# Fitting a nanobody to an acidic loop surface

The target, a plasmid pRiA4b Orf3-like domain-containing protein from Lactobacillaceae, presents a site made largely of loops, where aspartates and glutamates lie among glycines and hydrophobic side chains. Carboxylates are costly to pull out of water, so a binder faces the problem of covering the nonpolar patches without stranding the charges beside them. All structures here are computed, and the binding outcomes are derived from them rather than measured.

Target sequence: MAEIAALEISIKLKDIKPAVSRKLIVPVTIRYDQLHVLLQLAFGWTNSHLYSFRVKHQPDREYVGYVDDMGIGGEQILASQAYVYPDLQNNEILYTYDFGEDWEHVIALKRVLTFDEIQGVQVPSCTWSRGANQAEDGQDAEAAVEFNRQSLNQELTLWSRAGEQMIRADDLGLIPKFY

Starting nanobody sequence: EVQLVESGGGLVQAGDSLRLSCTASGRTSSIRIVAWFRQAPGKEREFVSVIRRRTGRTDYADSVRGRFSISADSAKNTVYLQMNSLKPEDTAVYYCAVATRSIGGYPFPPENYDHWGQGTQVTVSS

Backbone model:
Amino acid sequence: MAEIAALEISIKLKDIKPAVSRKLIVPVTIRYDQLHVLLQLAFGWTNSHLYSFRVKHQPDREYVGYVDDMGIGGEQILASQAYVYPDLQNNEILYTYDFGEDWEHVIALKRVLTFDEIQGVQVPSCTWSRGANQAEDGQDAEAAVEFNRQSLNQELTLWSRAGEQMIRADDLGLIPKFY
Amino acid sequence: EVQLVESGGGLVQAGDSLRLSCTASGRTSSIRIVAWFRQAPGKEREFVSVIRRRTGRTDYADSVRGRFSISADSAKNTVYLQMNSLKPEDTAVYYCAVATRSIGGYPFPPENYDHWGQGTQVTVSS
Repeated sequence: MAEIAALEISIKLKDIKPAVSRKLIVPVTIRYDQLHVLLQLAFGWTNSHLYSFRVKHQPDREYVGYVDDMGIGGEQILASQAYVYPDLQNNEILYTYDFGEDWEHVIALKRVLTFDEIQGVQVPSCTWSRGANQAEDGQDAEAAVEFNRQSLNQELTLWSRAGEQMIRADDLGLIPKFY
Repeated sequence: EVQLVESGGGLVQAGDSLRLSCTASGRTSSIRIVAWFRQAPGKEREFVSVIRRRTGRTDYADSVRGRFSISADSAKNTVYLQMNSLKPEDTAVYYCAVATRSIGGYPFPPENYDHWGQGTQVTVSS
């Protein structure tokens, strides 16, 4: 009976050419708010906009950082109150960041890993990547920012040292912004 | 500064189609999202549709989803609203609006848009 310790997930930024994607190993106990932080780091986002997660083909429920009256008209659940794995086991998950620009990411489970399989493996970590980060809020912004997997994994080391506790976005220099 | 001119409005019968155009001039490189709004007499402006410049992704008000289609021709700095299966309740002045700055939430509130066209009248008779 191997206990599941981690998930290998793929994340693809939808409708962007050339293709932009990442593979991450994340703890099996990851909540949606924690995954939000990892995705912000993995795609170079600044946590300056609203976000939501929803299960593909289940459009009447979303996981959000902030409950409002303007979402999909169904149930809004705080991301900090939900675990990702129960949904991801059998479904793709959509992560939308910035409802003006509509940066949509498709998240899929690739495999589960046991405690034996993660021995000597950094969790969380980025194990594969394609394509550069995209410029955020860039009417006159810089060109797409070059992605560096080694730099990302160094940032993720801080998160992994927290163990079951997640470093908040503001502890990583990410500050929610309101316009 | 950005200037917007709508065209293509008119009087049609229920069930007909119309295509509206919104042509942008001036500092068009600053445009991030383009939306259509409409305003019936005595009512507030309401969101109709939006298209994002970078992703091409679109969204629609529930009242028009499946009937209206928004698209863009970047070479002409023009956004179109194809309106099919028109109903008398679609009668309104239709406005094109753009946001040139980052918006802090949903694209539905008209307050998020900083440049507006003068509008084009669409009248659908029974």

Numbering is sequential along each chain, with no antibody scheme applied. Initially, the nanobody's CDR1 and CDR2 loops bring arginines to the target's acidic residues, while CDR3 lies across its Met70 and Phe99. Mutations are always in the nanobody, and each variant is built from and compared with the reference, the best design so far.

## 1. I33S and R52Q

Against the reference, the I33S/R52Q variant loses heavily on predicted affinity. In CDR2, Arg52 hydrogen-bonds to the backbone of the target's Phe99 and Gly100 and lies against Glu101 and Asp102, whereas Ile33 in CDR1 only grazes Gly100. The variant has no reliable modelled pose. Glutamine lacks arginine's reach and charge, a plausible cause, though the serine may contribute.

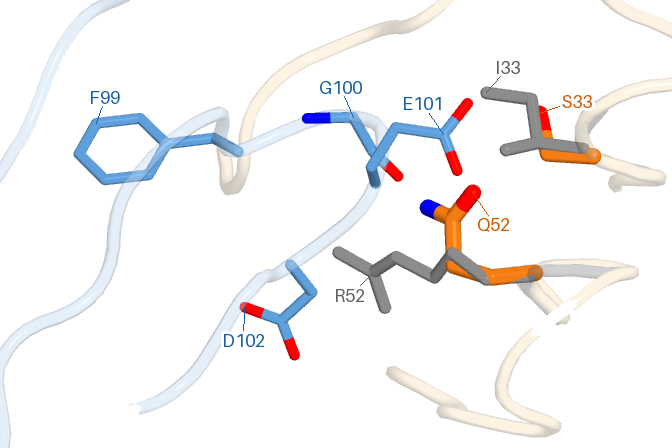
R52Q and I33S are overlaid on the reference pose near the target's Phe99 to Asp102, with old side chains gray, new ones orange and target residues blue. Throughout, dashed lines are the polar contacts of just the one model drawn; the discussion ignores those that don't recur across predictions.

## 2. R52Y and G104F

The modelled interface after R52Y and G104F is far less stable, and no dependable pose emerges. Tyrosine cannot reproduce the charge of Arg52, while phenylalanine adds bulk in CDR3 where Gly104 only brushes the target's Leu50. Either could be responsible, but loss of Arg52 is shared with the previous variant.

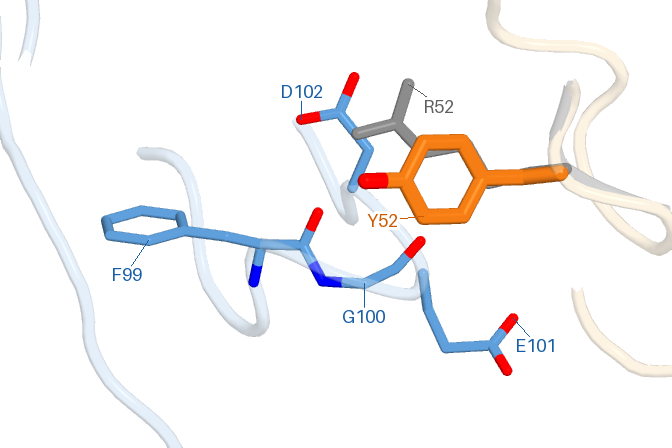
R52Y is overlaid on the reference pose beside the target's Phe99 to Asp102.

## 3. T55F and G104P

T55F with G104P is predicted to improve binding, and this variant becomes the reference. In CDR2, Thr55 packs only against the target's Trp103, but Phe55 also reaches Asp15, Ile16, Glu101 and Asp102. The ring probably helps by covering more surface. Pro104 remains marginal to the target's Leu50, although it might stiffen CDR3. Nearby, the nanobody's Arg54 gains a salt bridge to the target's Glu101, while its Arg32 loses one to Asp137.

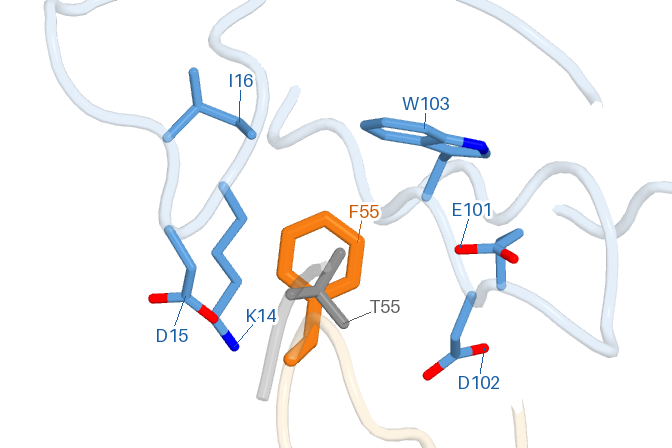
T55F is shown with the target's Lys14 to Ile16 and Glu101 to Trp103.

## 4. G105T and P109M

Computed affinity after G105T and P109M stands above that of the reference, so both CDR3 mutations are carried forward. Pro109 has no steady contact in the reference, whereas Met109 packs against the target's Met70. Thr105, like the glycine it replaces, only skims the target's Leu50 and Phe99. The flexible, nonpolar methionine offers the more visible explanation, but neither mutation is tested alone.

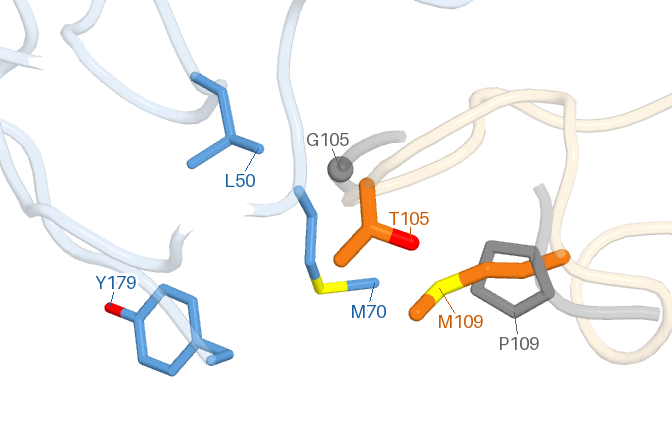
G105T and P109M are shown with the target's Leu50, Met70 and Tyr179.

## 5. I103F and P107S

For I103F with P107S, the prediction is much worse binding. In CDR3, Phe103 preserves both the backbone hydrogen bond to the target's His49 and the packing on Gly100. Ser107, however, scarcely reaches the target's Phe99, against which Pro107 rests, and the nanobody's Arg32 loses contact with Asp137. Losing proline's nonpolar ring and rigidity may matter, as may the larger residue at 103.

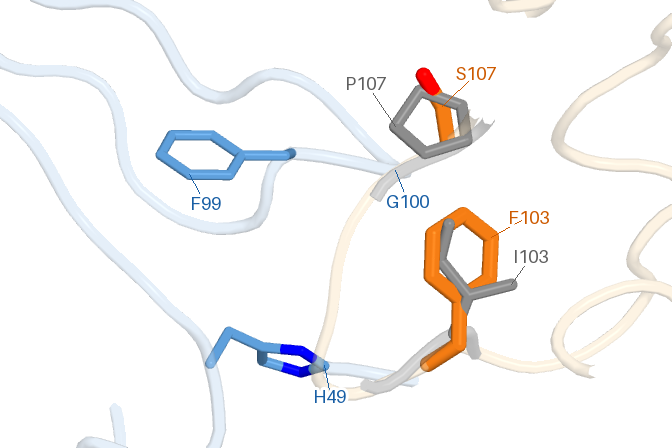
I103F and P107S are shown with the target's His49, Phe99 and Gly100.

## 6. T100D and Y106S

With T100D and Y106S, the nanobody is expected to grip the target far worse, and its placement becomes uncertain. Tyr106 in CDR3 packs against the target's Leu50, Asp68, Met70, Gly71 and Phe99 and hydrogen-bonds to Asp68. Serine keeps a hydroxyl but cannot span this patch. Thr100, also in CDR3, merely grazes the target's Gln139, yet replacing it with aspartate brings negative charge toward an acidic surface.

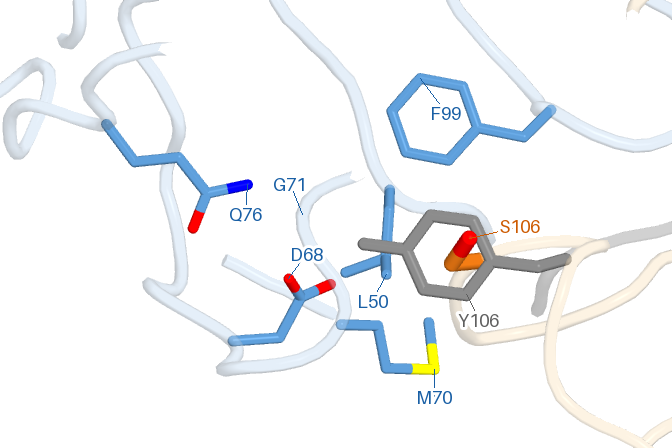
Y106S is shown with the target's Leu50, Asp68, Met70, Gly71 and Phe99.

## 7. R57K and I103L

The R57K/I103L variant loses to the reference by a wide margin on predicted affinity and has no trustworthy pose. Arg57 in CDR2 forms salt bridges with the target's Asp15, Asp102 and Glu104 and hydrogen-bonds to the Asp102 backbone. Lysine keeps the charge, but its compact amino group may not bridge these partners as a broad guanidinium does. Leucine also changes the branching of residue 103 beside the target's Gly100, so the cause remains open.

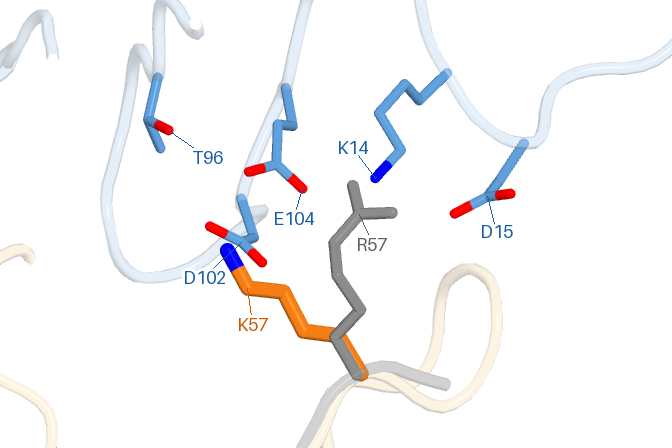
R57K is overlaid on the reference pose near the target's Asp15, Asp102 and Glu104.

## 8. R32H and R54T

After R32H and R54T, the computed interface is much less stable, with no well-defined pose. Both arginines form salt bridges with the target's Glu101. Arg32 in CDR1 also hydrogen-bonds to the backbone of Asp137 and Gly138, and Arg54 in CDR2 rests on Trp103. Histidine and threonine are shorter and largely or wholly neutral, which presumably leaves that glutamate without its partners.

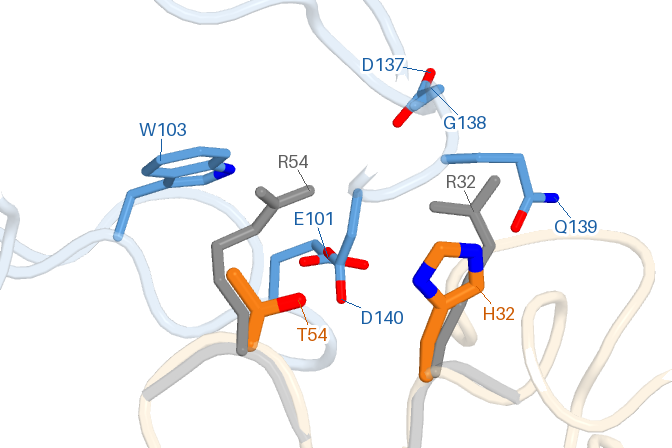
R32H and R54T are overlaid on the reference pose near the target's Glu101, Trp103 and Asp137 to Asp140.

## 9. P104G and Y106N

P104G with Y106N is predicted to impair binding severely. Asn106 makes only glancing contact with the target's Leu50 and Asp68, giving up the tyrosine's packing and hydrogen bond. Gly104, like the proline, hardly meets the target, and neighbouring Ile103 loses its hold on the target's His49 and Gly100. Removing an aromatic anchor while adding flexibility probably loosens this stretch of CDR3.

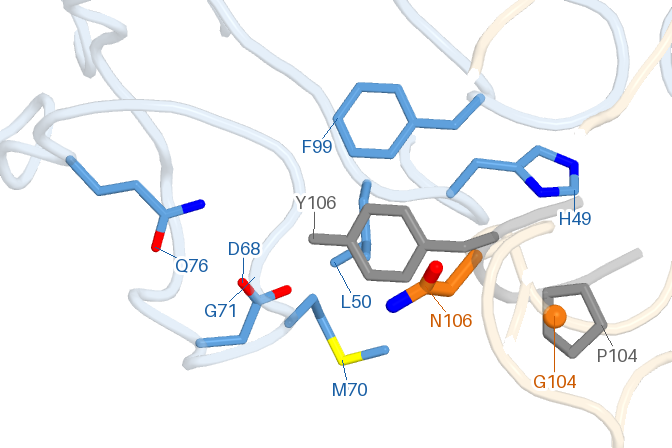
Y106N and P104G are shown with the target's His49, Leu50, Asp68, Met70 and Phe99.

## 10. S29N and F108W

Modelled affinity after S29N and F108W stands about level with that of the reference, which is retained. In CDR3, Phe108 packs on the target's Met70, while Trp108 adds a hydrogen bond to that residue's backbone and extends over Gly71 and Ile72. In CDR1, Asn29 loses the serine's faint contact with the target's Gln139. The contacts do not explain why the broader footprint brings no gain.

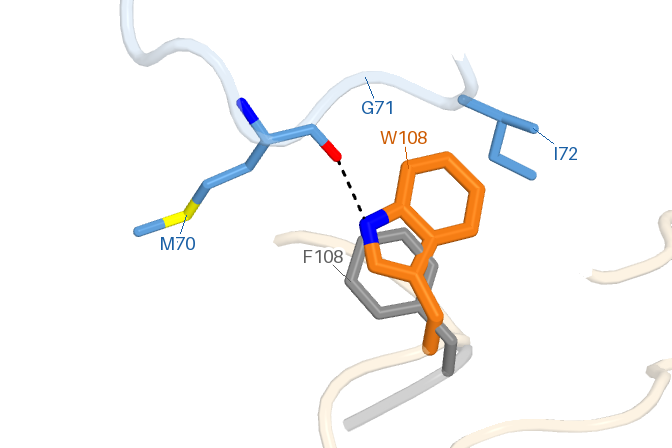
F108W is shown with the target's Met70, Gly71 and Ile72.

## 11. R32K and I103M

For R32K with I103M, the prediction is worse binding. Lys32 keeps a hydrogen bond to the backbone of the target's Asp137 but loses the salt bridge to Glu101 and the bond to Gly138. Met103 retains the isoleucine's contacts with the target's His49 and Gly100. The visible losses fall at position 32, suggesting that charge alone does not replace arginine's geometry.

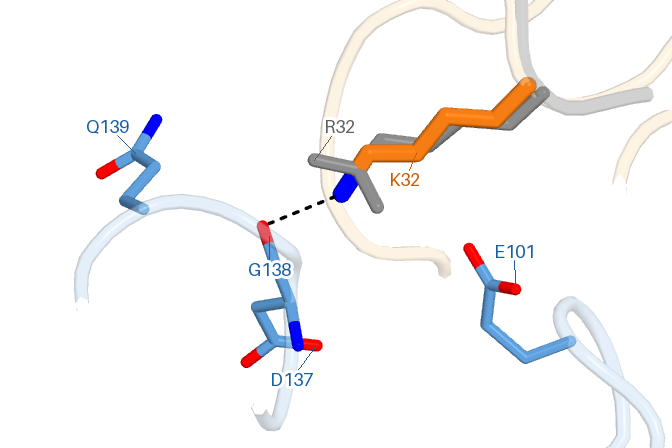
R32K is shown with the target's Glu101 and Asp137 to Gln139.

## 12. R52W and R54M

With R52W and R54M, the nanobody is expected to hold the target far less well, and no credible pose is found. In the reference, Arg52 pairs with the target's Asp102 and bonds to the Phe99 backbone, while Arg54 pairs with Glu101. Tryptophan and methionine offer packing surface but no charge, so both carboxylates probably go uncompensated.

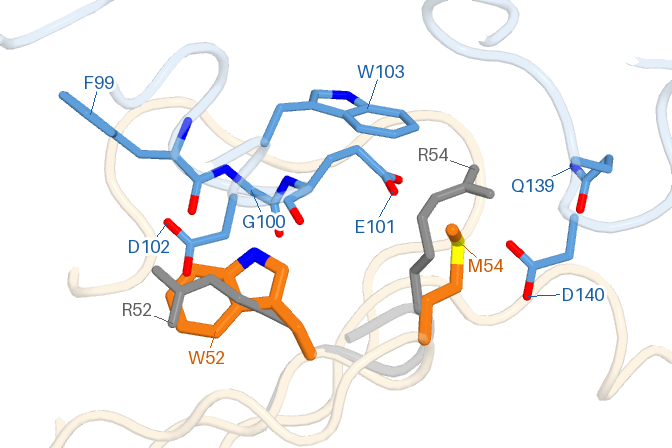
R54M and R52W are overlaid on the reference pose near the target's Phe99 to Trp103.

## 13. F55Q and Y106N

Against the reference, the F55Q/Y106N variant loses badly on computed affinity and cannot be placed reliably. Amides replace Phe55, which covers the target's Asp15, Asp102 and Trp103, and Tyr106, which spans the patch around Met70 and Phe99. Lost packing is the likely cause. Since Y106N also occurs in variant 9, which is predicted to bind far worse, the cost of F55Q itself is unclear.

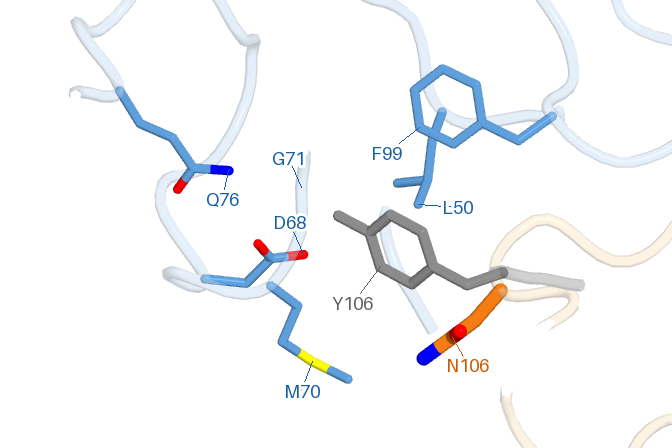
Y106N is overlaid on the reference pose near the target's Leu50, Asp68, Met70 and Phe99.

## 14. S30H and I103Y

The modelled interface after S30H and I103Y is less stable. His30 in CDR1 brushes the target's Gln139 just as serine does. Tyr103 keeps the backbone hydrogen bond to the target's His49 but no longer packs on Gly100, and a new salt bridge from the nanobody's Arg32 to Asp98 evidently does not compensate. Isoleucine's shape may fit best here, although every replacement comes with a second mutation.

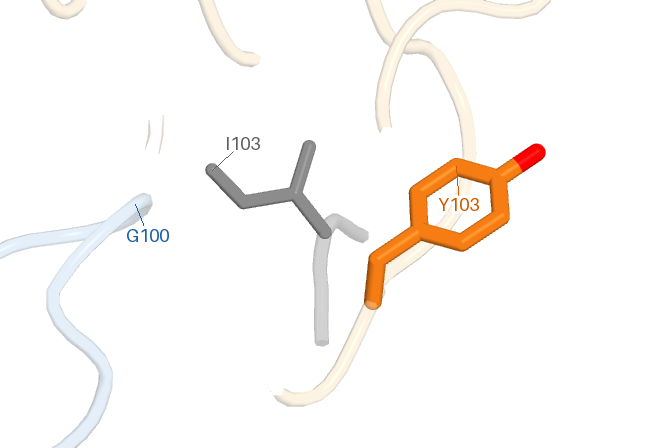
I103Y is shown with the target's Gly100.

## 15. I33L and P104Y

I33L with P104Y is predicted to improve binding, making this variant the new reference. Leu33 packs on the target's Gly100, as isoleucine does. Where Pro104 only grazes the target's Leu50, Tyr104 packs against Ser48 and His49 and hydrogen-bonds to Asp137. Tyrosine plausibly helps by supplying both a packing surface and a donor for the carboxylate, though its effect is not isolated. Its fit also suggests that variant 2 suffers more from losing Arg52 than from having a ring at 104.

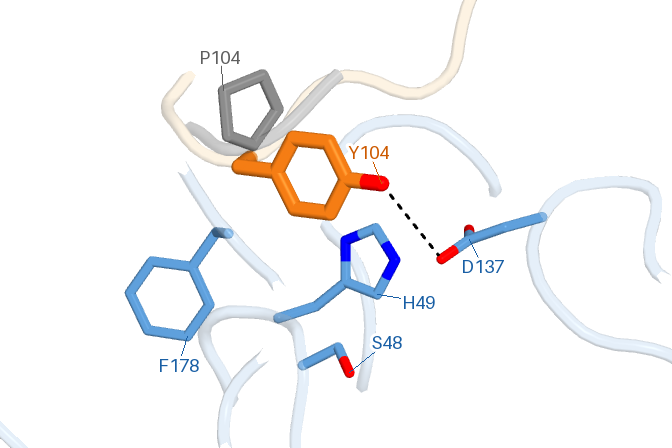
P104Y is shown with the target's Ser48, His49, Asp137 and Phe178.

## 16. R32Q and F55T

Predicted affinity after R32Q and F55T stands below that of the reference, so neither is kept. Neutral Gln32 loses the salt bridge to the target's Glu101. Thr55 only skims the target's Asp15, Ile16 and Glu101, giving up the ring's packing on Asp102 and Trp103. Both losses probably contribute, in keeping with the earlier variants at these positions.

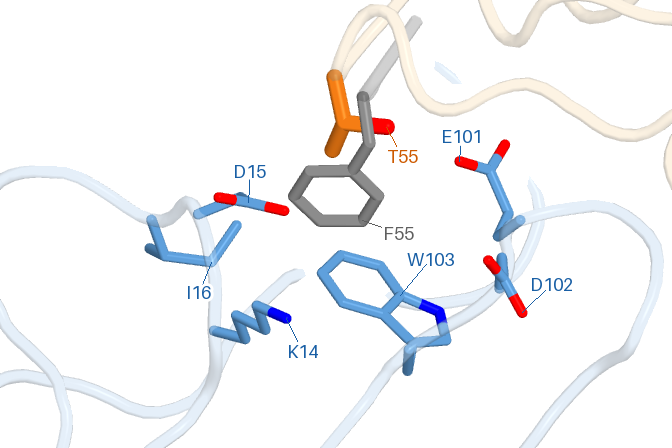
F55T is shown with the target's Lys14 to Ile16 and Glu101 to Trp103.

## The final design and what the target wants

The best design is variant 15, which differs from the start by I33L, T55F, G104Y, G105T and P109M. Its interface is modelled with confidence, and its predicted binding is far better than that of the starting nanobody.

Final sequence: EVQLVESGGGLVQAGDSLRLSCTASGRTSSIRLVAWFRQAPGKEREFVSVIRRRFGRTDYADSVRGRFSISADSAKNTVYLQMNSLKPEDTAVYYCAVATRSIYTYPFMPENYDHWGQGTQVTVSS

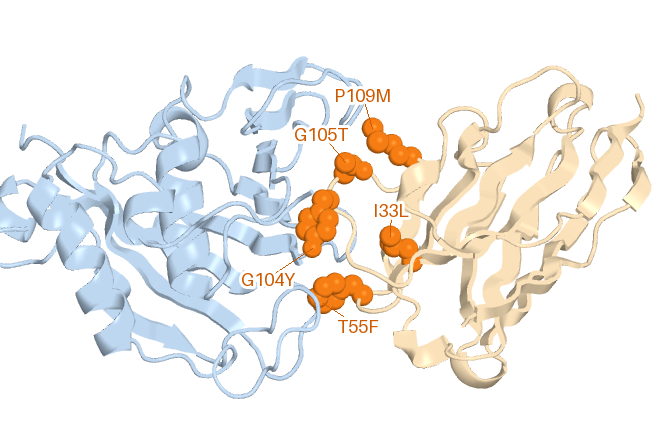
The whole final complex is shown with the target pale blue, the nanobody pale orange and side chains that differ from the start as orange spheres.

Because the mutations come in pairs, preferences at single positions remain inferences. The predictions favor arginine at nanobody positions 32, 52, 54 and 57, facing the target's Asp15 and its stretch from Phe99 to Glu104. They also favor phenylalanine at 55, over the target's Trp103, and an aliphatic residue at 33, against Gly100.

In CDR3, they favor tyrosines at 104 and 106, whose rings pack while their hydroxyls can reach the target's Asp137 and Asp68. Ile103 against the target's Gly100, Pro107 against Phe99, and Met109 with either phenylalanine or tryptophan at 108 against Met70 complete the surface. The changes to avoid, on these predictions, are neutralizing the arginines, assuming lysine can stand in for them, reshaping Ile103, and putting small or polar side chains in place of the rings at 55, 106 and 107.